The target was a RimJ/RimL family protein N-acetyltransferase from Actinomycetes.

Target sequence: MTDFRLERWDERAPELQRRANTPEMQAFLAGVEPEEALTSRHRRILDGMREGDTEMFLIVVDEAGAVGSVGYWEKEWRGETVYELGWKVLPEFQGRGLAGRALTRTLAHAAARGRIRWGHAFPRTDNVASNGLCRRTGFELLGEVDFEFPKGNPLRCNDWRFDLAGAGEK

Starting minibinder: SSSDMSDEEKREELEEILEELEEEAAKYEGYKYFGAYVENLRELYDAGELDKALSLANWLVGR

In silico complex, binder last:
């Protein structure tokens, strides 16, 4: 089992963002992003961490550095404030249980804050790996939801929900 | 192509795109960081970074 650390998102992240910005890694999202989209997201994450509405971690492996990320941010969803969770692991580091273990620790981190009860993840319905991870990590499948991004590009997603009140820190 | 557009043509196109996207962003937060992208587009436009603004705008509207 590959050892890792979670370290807060910082100025190492732009290089990771560029390495993950490939057709393969973006296949279930809106495709390869322009540099300005990566810059916007990096700045929003830093601002959100400073303001307390976002926690984003780098997944760090000793010999390789930052190989992925995992985090959560506040979202208004169906009349409630919830967390939305997201994660990504570079292809060379997939299949080692990193995403699942990192996500489990991140959910415990969110639960320990004690303010928001529900975490959600919205993988596309055809993203077998991400949907399997939600199920194995203890999310409940609530149903399908539709997003549209960019304009004209429908994204049929699952709505997975995690009860942070039951998680507890380990 | 955007390389053939004058600055006036770039501003006219960007103003139309910005009005649409800002109206959509104000209704609710949908997909992930949509609102943040729209705010950055406005900042690029206001700063006169028209080529960067068009790059981001075209991606946001699916061009």
């Amino acid at each position: 089992m590959t050892d890792f650390r979670l370290e807060r998102w910082d100025e190492r992240a732009p290089e990771l963002q560029r390495r993950a910005n490939t057709p393969e890694m973006q296949a279930f999202l809106a495709g390869v992003e322009p540099e300005e989209a990566l810059t916007s997201r990096h700045r929003r994450i830093l601002d959100g961490m400073r303001e307390g509405d976002t926690e984003m971690f780098l997944i760090v492996v000793d010999e390789a550095g930052a190989v992925g990320s995992v985090g959560y941010w506040e979202k208004e969803w169906r009349g409630e404030t919830v967390y939305e969770l997201g994660w990504k692991v570079l292809p060379e580091f997939q299949g080692r249980g990193l995403a699942g273990r990192a996500l489990t620790r991140t959910l415990a981190h969110a639960a320990a804050r004690g303010r928001i009860r529900w975490g959600h993840a919205f993988p596309r319905t055809d993203n077998v790996a991400s949907n399997g991870l939600c199920r194995r990590t203890g999310f409940e499948l609530l149903g399908e939801v539709d997003f549209e991004f960019p304009k004209g590009n429908p994204l049929r997603c699952n709505d997975w929900r995690f009860d942070l009140a039951g998680a507890g820190e380990k | 192509s955007s390389s053939d557009m004058s600055d006036e043509e770039k501003r006219e196109e960007l103003e139309e795109i910005l009005e649409e996207l800002e109206e959509e962003a104000a209704k609710y937060e949908g997909y992930k960081y949509f609102g943040a992208y729209v705010e950055n587009l406005r900042e690029l436009y206001d700063a006169g970074e028209l080529d960067k603004a068009l790059s981001l705008a075209n991606w946001l509207v699916g061009r």

All structures and outcomes here are computed predictions, with no experimental check.

## Step 1: L56Y

L56, in the binder's third helix, packed against target E36 and A37. The thing to know about L56Y is that it greatly weakened the predicted interaction. The variant could not be placed reliably on the target, perhaps because tyrosine was too bulky for this spot.

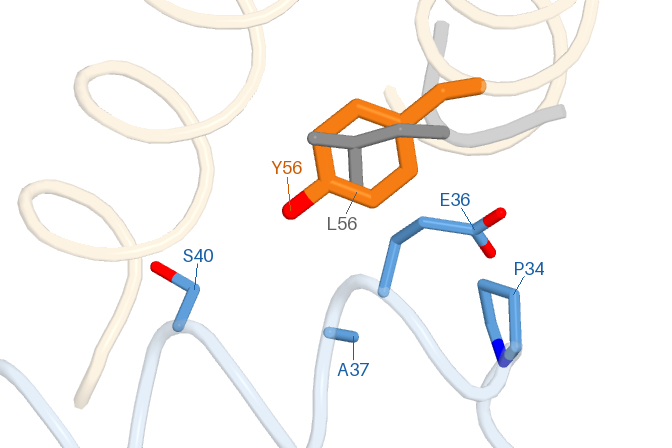
L56Y beside target P34, E36, A37 and S40, with the old side chain in gray, the new one in orange and target residues in blue. These views use one predicted model apiece and draw its polar contacts as dashes; the text counts only contacts that most of the models share.

## Step 2: E20D

E20, in the first helix, formed a salt bridge with target K151. For the E20D variant, predicted binding was about the same. The shorter aspartate hardly reached K151, suggesting the bridge contributed little. The parent was kept.

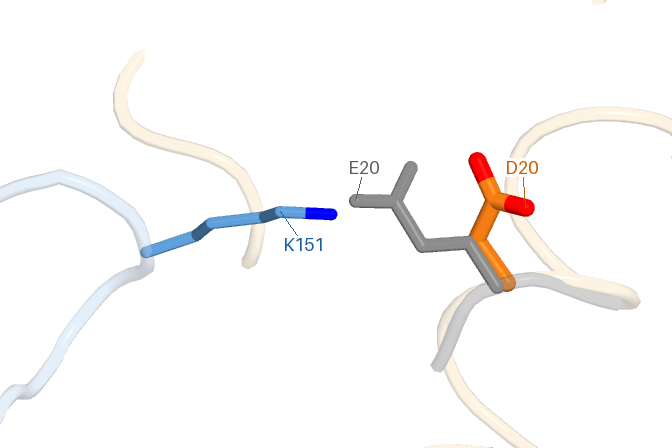
E20D near target K151.

## Step 3: Y37F

Y37, in the second helix, lay against target A37, S40 and F149 and hydrogen-bonded to R41. When Y37F went into the binder, predicted affinity held, so the parent stayed. Phenylalanine kept the packing without the hydrogen bond, so the ring probably mattered more than its hydroxyl.

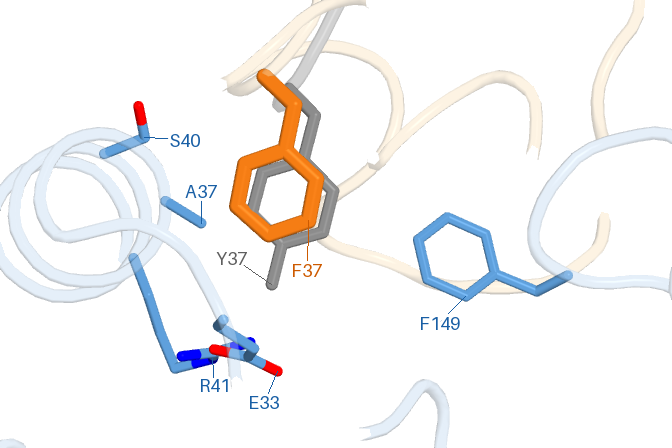
Y37F among target E33, A37, S40, R41 and F149.

## Step 4: W59E

W59, in the third helix, rested on target A30, E33, P34, A37 and F149. W59E severely weakened the modelled interaction and left no trustworthy binding pose. Glutamate likely could not replace the broad indole surface, and would also have brought negative charge toward target E33.

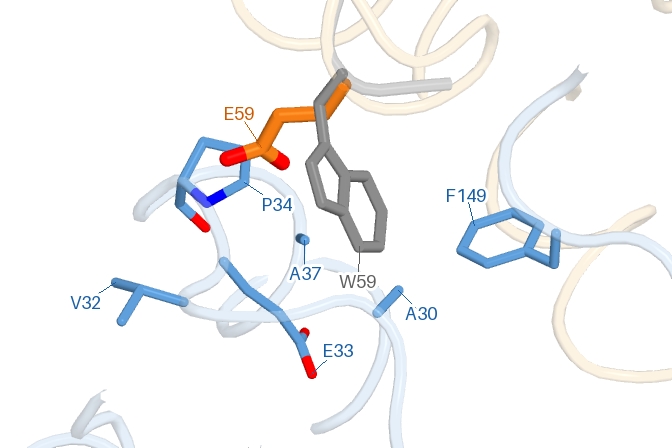
W59E laid onto the parent's pose, with target A30, V32, E33, P34, A37 and F149.

## Step 5: L56E

This mutation put an acid in place of the leucine covering target E36 and A37. The L56E variant was predicted to bind far worse. E56 only grazed target E36 and S40, while binder Y37 left S40 and gained a hydrogen bond to target E33. Lost nonpolar packing and repulsion from E36 were plausible causes. Together with L56Y, this suggested a site suited to a medium-sized hydrophobic side chain.

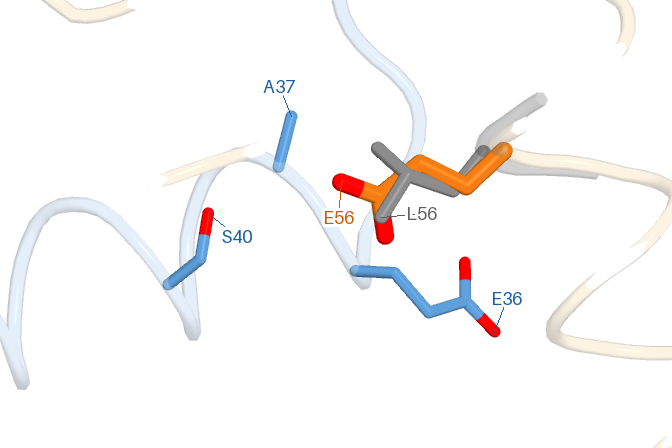
L56E beside target E36, A37 and S40.

## Step 6: G62D

G62, in the binder's C-terminal tail, brushed target P150 and K151. With G62D in place, expected affinity hardly moved, and the parent was retained. D62 only skimmed P150, although binder E20 picked up packing against K151. The tail was probably too peripheral to matter much.

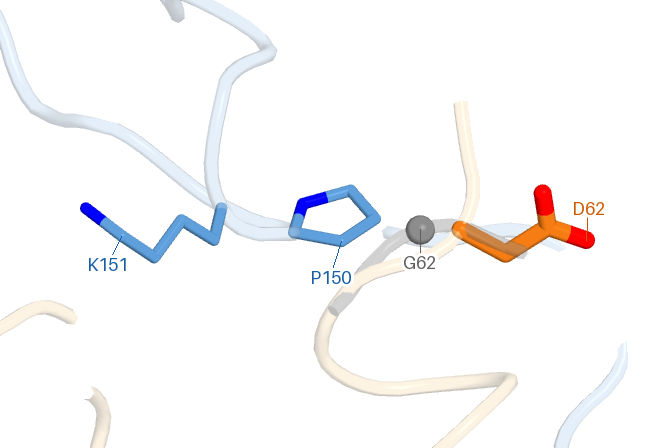
G62D near target P150 and K151.

## Step 7: E20Y

Here an aromatic residue replaced the glutamate paired with target K151. E20Y left the predicted interaction essentially alone and was not kept. Y20 lay against the lysine, and binder K32 gained a hydrogen bond to target T54. Packing apparently served about as well as the charge pair.

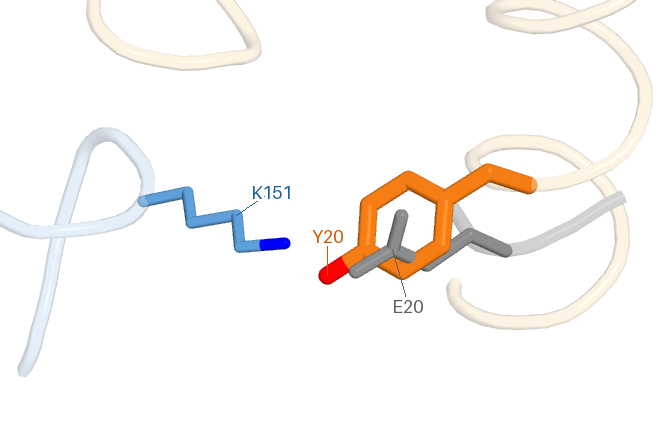
E20Y near target K151.

## Step 8: Y33F

Y33, in the loop between the first two helices, nestled among target R41, R44, I45 and W73. For Y33F, the interface was predicted to bind better, and this variant became the parent.

F33 retained R41, R44 and W73 as neighbors. Elsewhere, binder W59 gained a hydrogen bond to the backbone of target A30, and binder Y37 came off target F149. The tyrosine hydroxyl had no evident hydrogen-bond partner, so removing it may have lowered the cost of burying the ring.

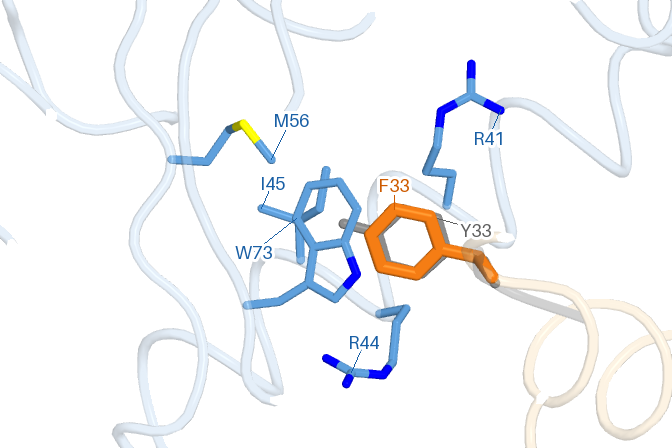
Y33F among target R41, R44, I45, M56 and W73.

## Step 9: G30D

G30, in the same loop, made a backbone hydrogen bond to target K75. When G30D was added, predicted affinity rose, making G30D/Y33F the parent.

D30 preserved that bond and packed against target F147. The loop's other contacts shifted: binder Y31 left target F147 and L155, while binder K32 traded a salt bridge with target E84 for one with D53, hydrogen-bonded to T54 and came close to the positively charged R44. An acid near K75 plausibly helped, though the rearrangement may also have contributed.

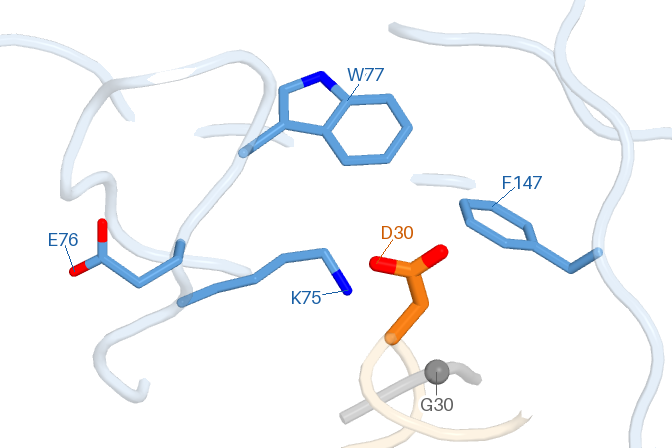
G30D beside target K75, E76, W77 and F147.

## Step 10: K32Q

Loop residue K32 now had mixed surroundings on the target: a salt bridge with D53, a hydrogen bond to T54, packing on W73 and a like charge nearby in R44. K32Q weakened the predicted interaction and was dropped.

Q32 made only glancing contact with target L29, W73, K75 and E84. Binder Y28 and E29 found new contacts along target E76 to R78, while binder A36 lost its packing on target S40 and binder N40 lost a hydrogen bond to the backbone of target E36. Glutamine seemingly gave up the lysine's interactions without holding the loop in place some other way.

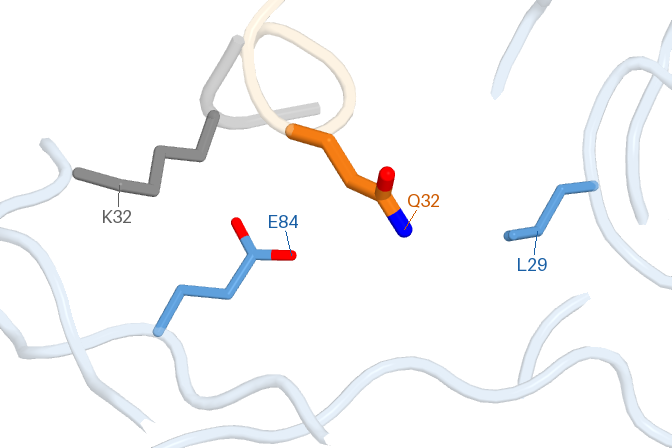
K32Q near target L29 and E84, with the old binder laid onto the new pose.

## Step 11: S55F

S55, in the third helix, lightly touched target P34 and E36. The S55F variant was computed to bind worse, so the parent stood. F55 did pack against P34, and the contacts did not explain the loss. A rigid ring may have fitted awkwardly at this edge next to an acid.

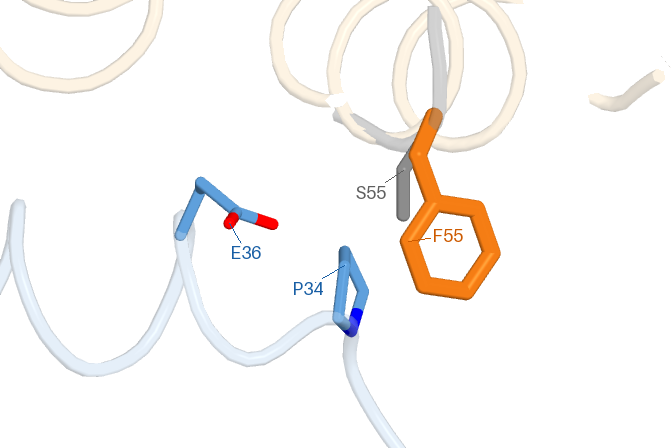
S55F beside target P34 and E36.

## Step 12: L60M

L60, late in the third helix, packed on target F149 and shared a backbone hydrogen bond with K151. With L60M, predicted affinity stayed level, and leucine was retained. Methionine kept both interactions, and binder W59 added contact with target P150. Either flexible hydrophobic side chain seemed able to cover F149.

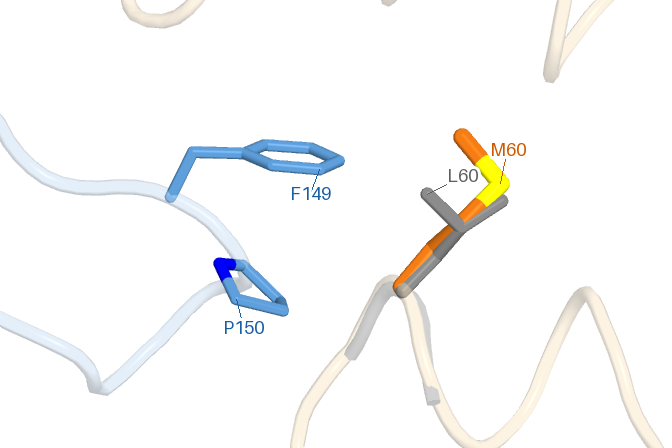
L60M beside target F149 and P150.

## Step 13: K32P

The parent's K32 still touched target D53, T54 and W73, close to R44. The thing to know about K32P is that it strengthened the predicted interaction. G30D/K32P/Y33F became the parent.

P32 packed only on W73. Binder D30 gained a salt bridge with target K75 and packing on W77, and binder Y28 settled against target E148. Binder E24, A36 and Y37 lost contacts with target K151, S40 and F149, respectively. Relief from R44 repulsion was unlikely to be the whole reason, since glutamine removed the charge too. More likely, proline restricted the loop to a shape that suited the target.

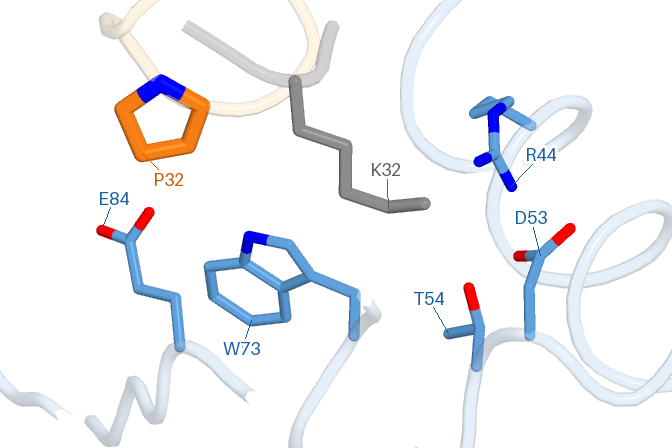
K32P with target R44, D53, T54, W73 and E84.

## Step 14: F33W

In this parent, F33 sat against target R41, R44, I45 and W73. For F33W, modelled binding was little different, and phenylalanine stayed. Tryptophan touched the same residues, so the pocket apparently accepted a larger ring without rewarding it.

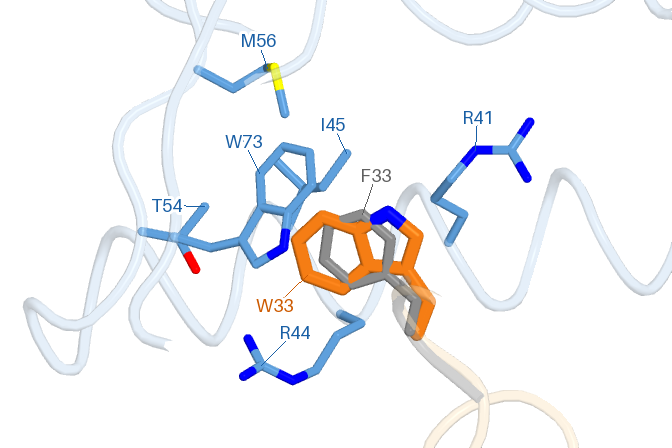
F33W among target R41, R44, I45, T54, M56 and W73.

## Step 15: S55K

By now, binder S55 hydrogen-bonded to target E36. When S55K was introduced, predicted affinity held, and the parent was unchanged. K55 only brushed P34 and E36, forming no salt bridge. Unlike phenylalanine, the flexible lysine could perhaps turn toward solvent at little cost.

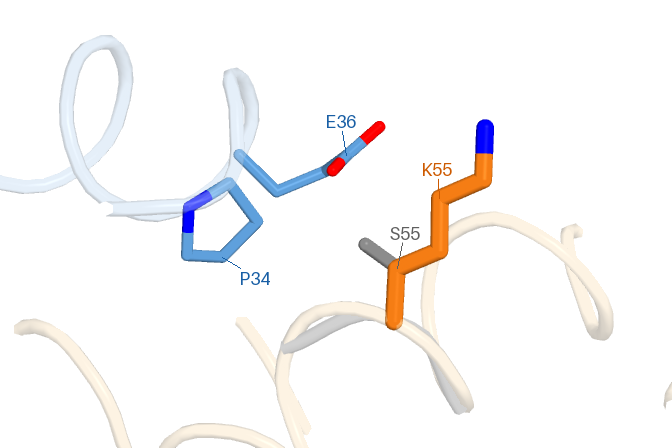
S55K beside target P34 and E36.

## Step 16: E20V

Binder E20 still formed its salt bridge with target K151. E20V made little difference to the predicted interaction and was not adopted. Valine packed on K151, and binder E24 took over the bridge, which may have compensated. Binder K27 also came near that like-charged lysine, and binder D30 lost contact with target W77.

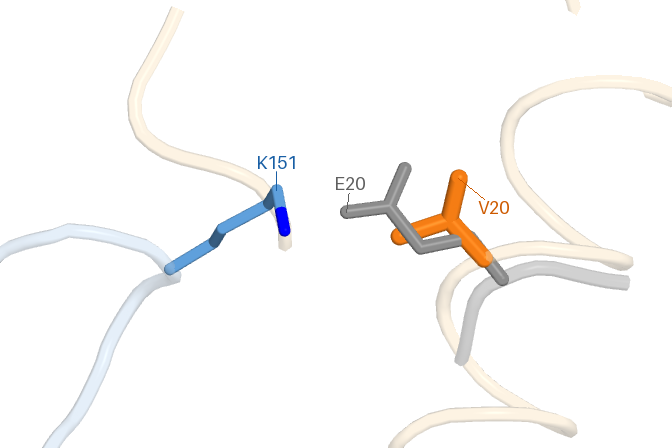
E20V near target K151.

## Step 17: K27R

K27, in the first helix, formed a salt bridge with target E148. The K27R variant was expected to bind about as well as the parent, which was kept. Arginine made the same bridge, so either positive side chain seemed adequate.

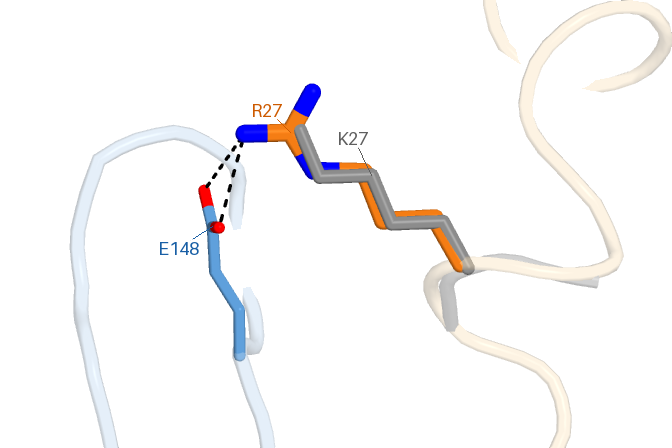
K27R beside target E148.

## Step 18: A36L

A36, in the binder's second helix, sat against target R44. When A36L went in, predicted affinity fell sharply, and the mutation was discarded. L36 touched target S40 as well as R44, but binder F33 lost contact with target I45. The extra bulk probably wedged the helices apart and kept F33 from seating fully.

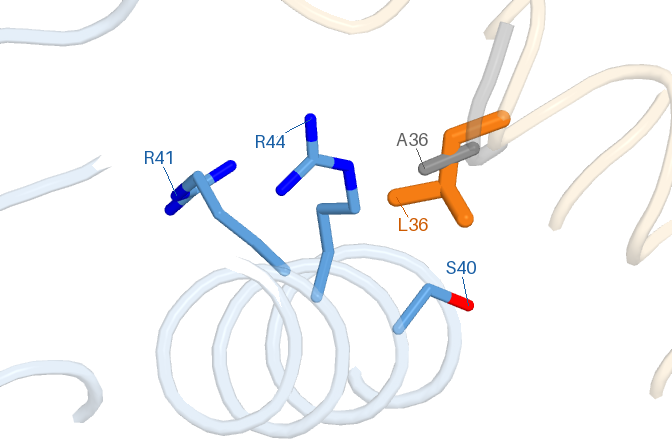
A36L beside target S40, R41 and R44.

## Step 19: E20Q

This mutation swapped the acid paired with target K151 for its neutral amide. E20Q left the computed interaction much as it was, so the parent remained. Q20 made little contact with K151, and binder E24 again supplied a salt bridge. Like the other substitutions here, it suggested a permissive position.

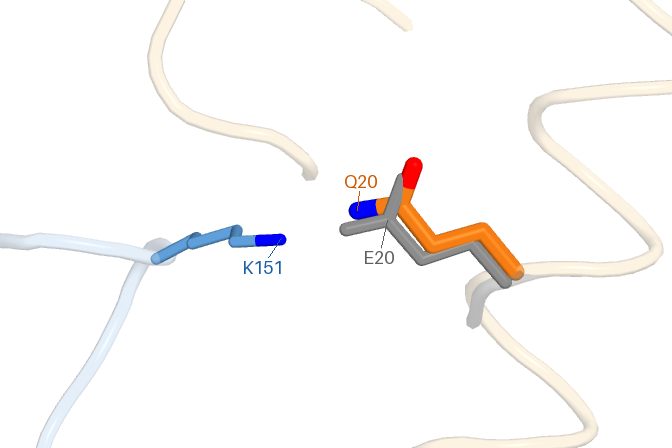
E20Q near target K151.

## The resulting design

The best design was G30D/K32P/Y33F, with all its mutations in one loop. It had a confidently modelled interface and was predicted to bind far better than the starting binder.

Final sequence: SSSDMSDEEKREELEEILEELEEEAAKYEDYPFFGAYVENLRELYDAGELDKALSLANWLVGR

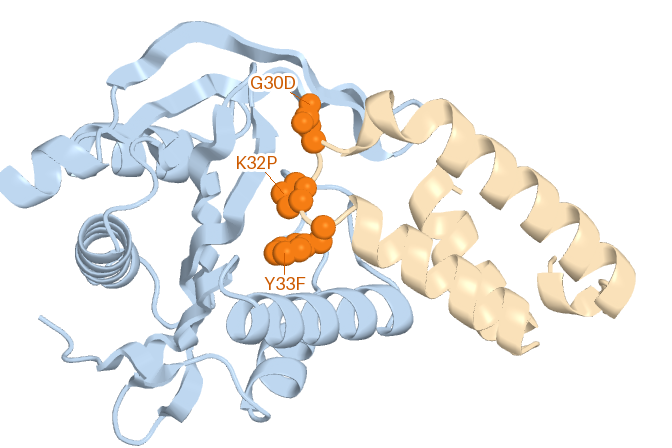
The whole final complex, with the target in pale blue, the binder in pale orange and the changed side chains as orange spheres.

## What the predictions favored

In the binder's loop, the predictions favored aspartate at 30 beside target K75, W77 and F147, proline at 32 against target W73, and phenylalanine or tryptophan at 33 among target R41, R44, I45 and W73. Glutamine at 32 and tyrosine at 33 fared less well.

On the helices, they favored tryptophan at 59 across target A30, E33, P34, A37 and F149, leucine at 56 over target E36 and A37, and a small alanine at 36 against target R44. Position 37 took tyrosine or phenylalanine, and 60 took leucine or methionine. Binder Y28, Y31 and F34 also packed around target F149, while binder N40 and E43 made polar contacts with target R43, but none of these was varied.

The edges were more forgiving: 20 accepted every residue tried, 27 took either lysine or arginine, and 62 tolerated aspartate. The predictions argued against glutamate at 56 or 59, and against added bulk such as leucine at 36, phenylalanine at 55 or tyrosine at 56.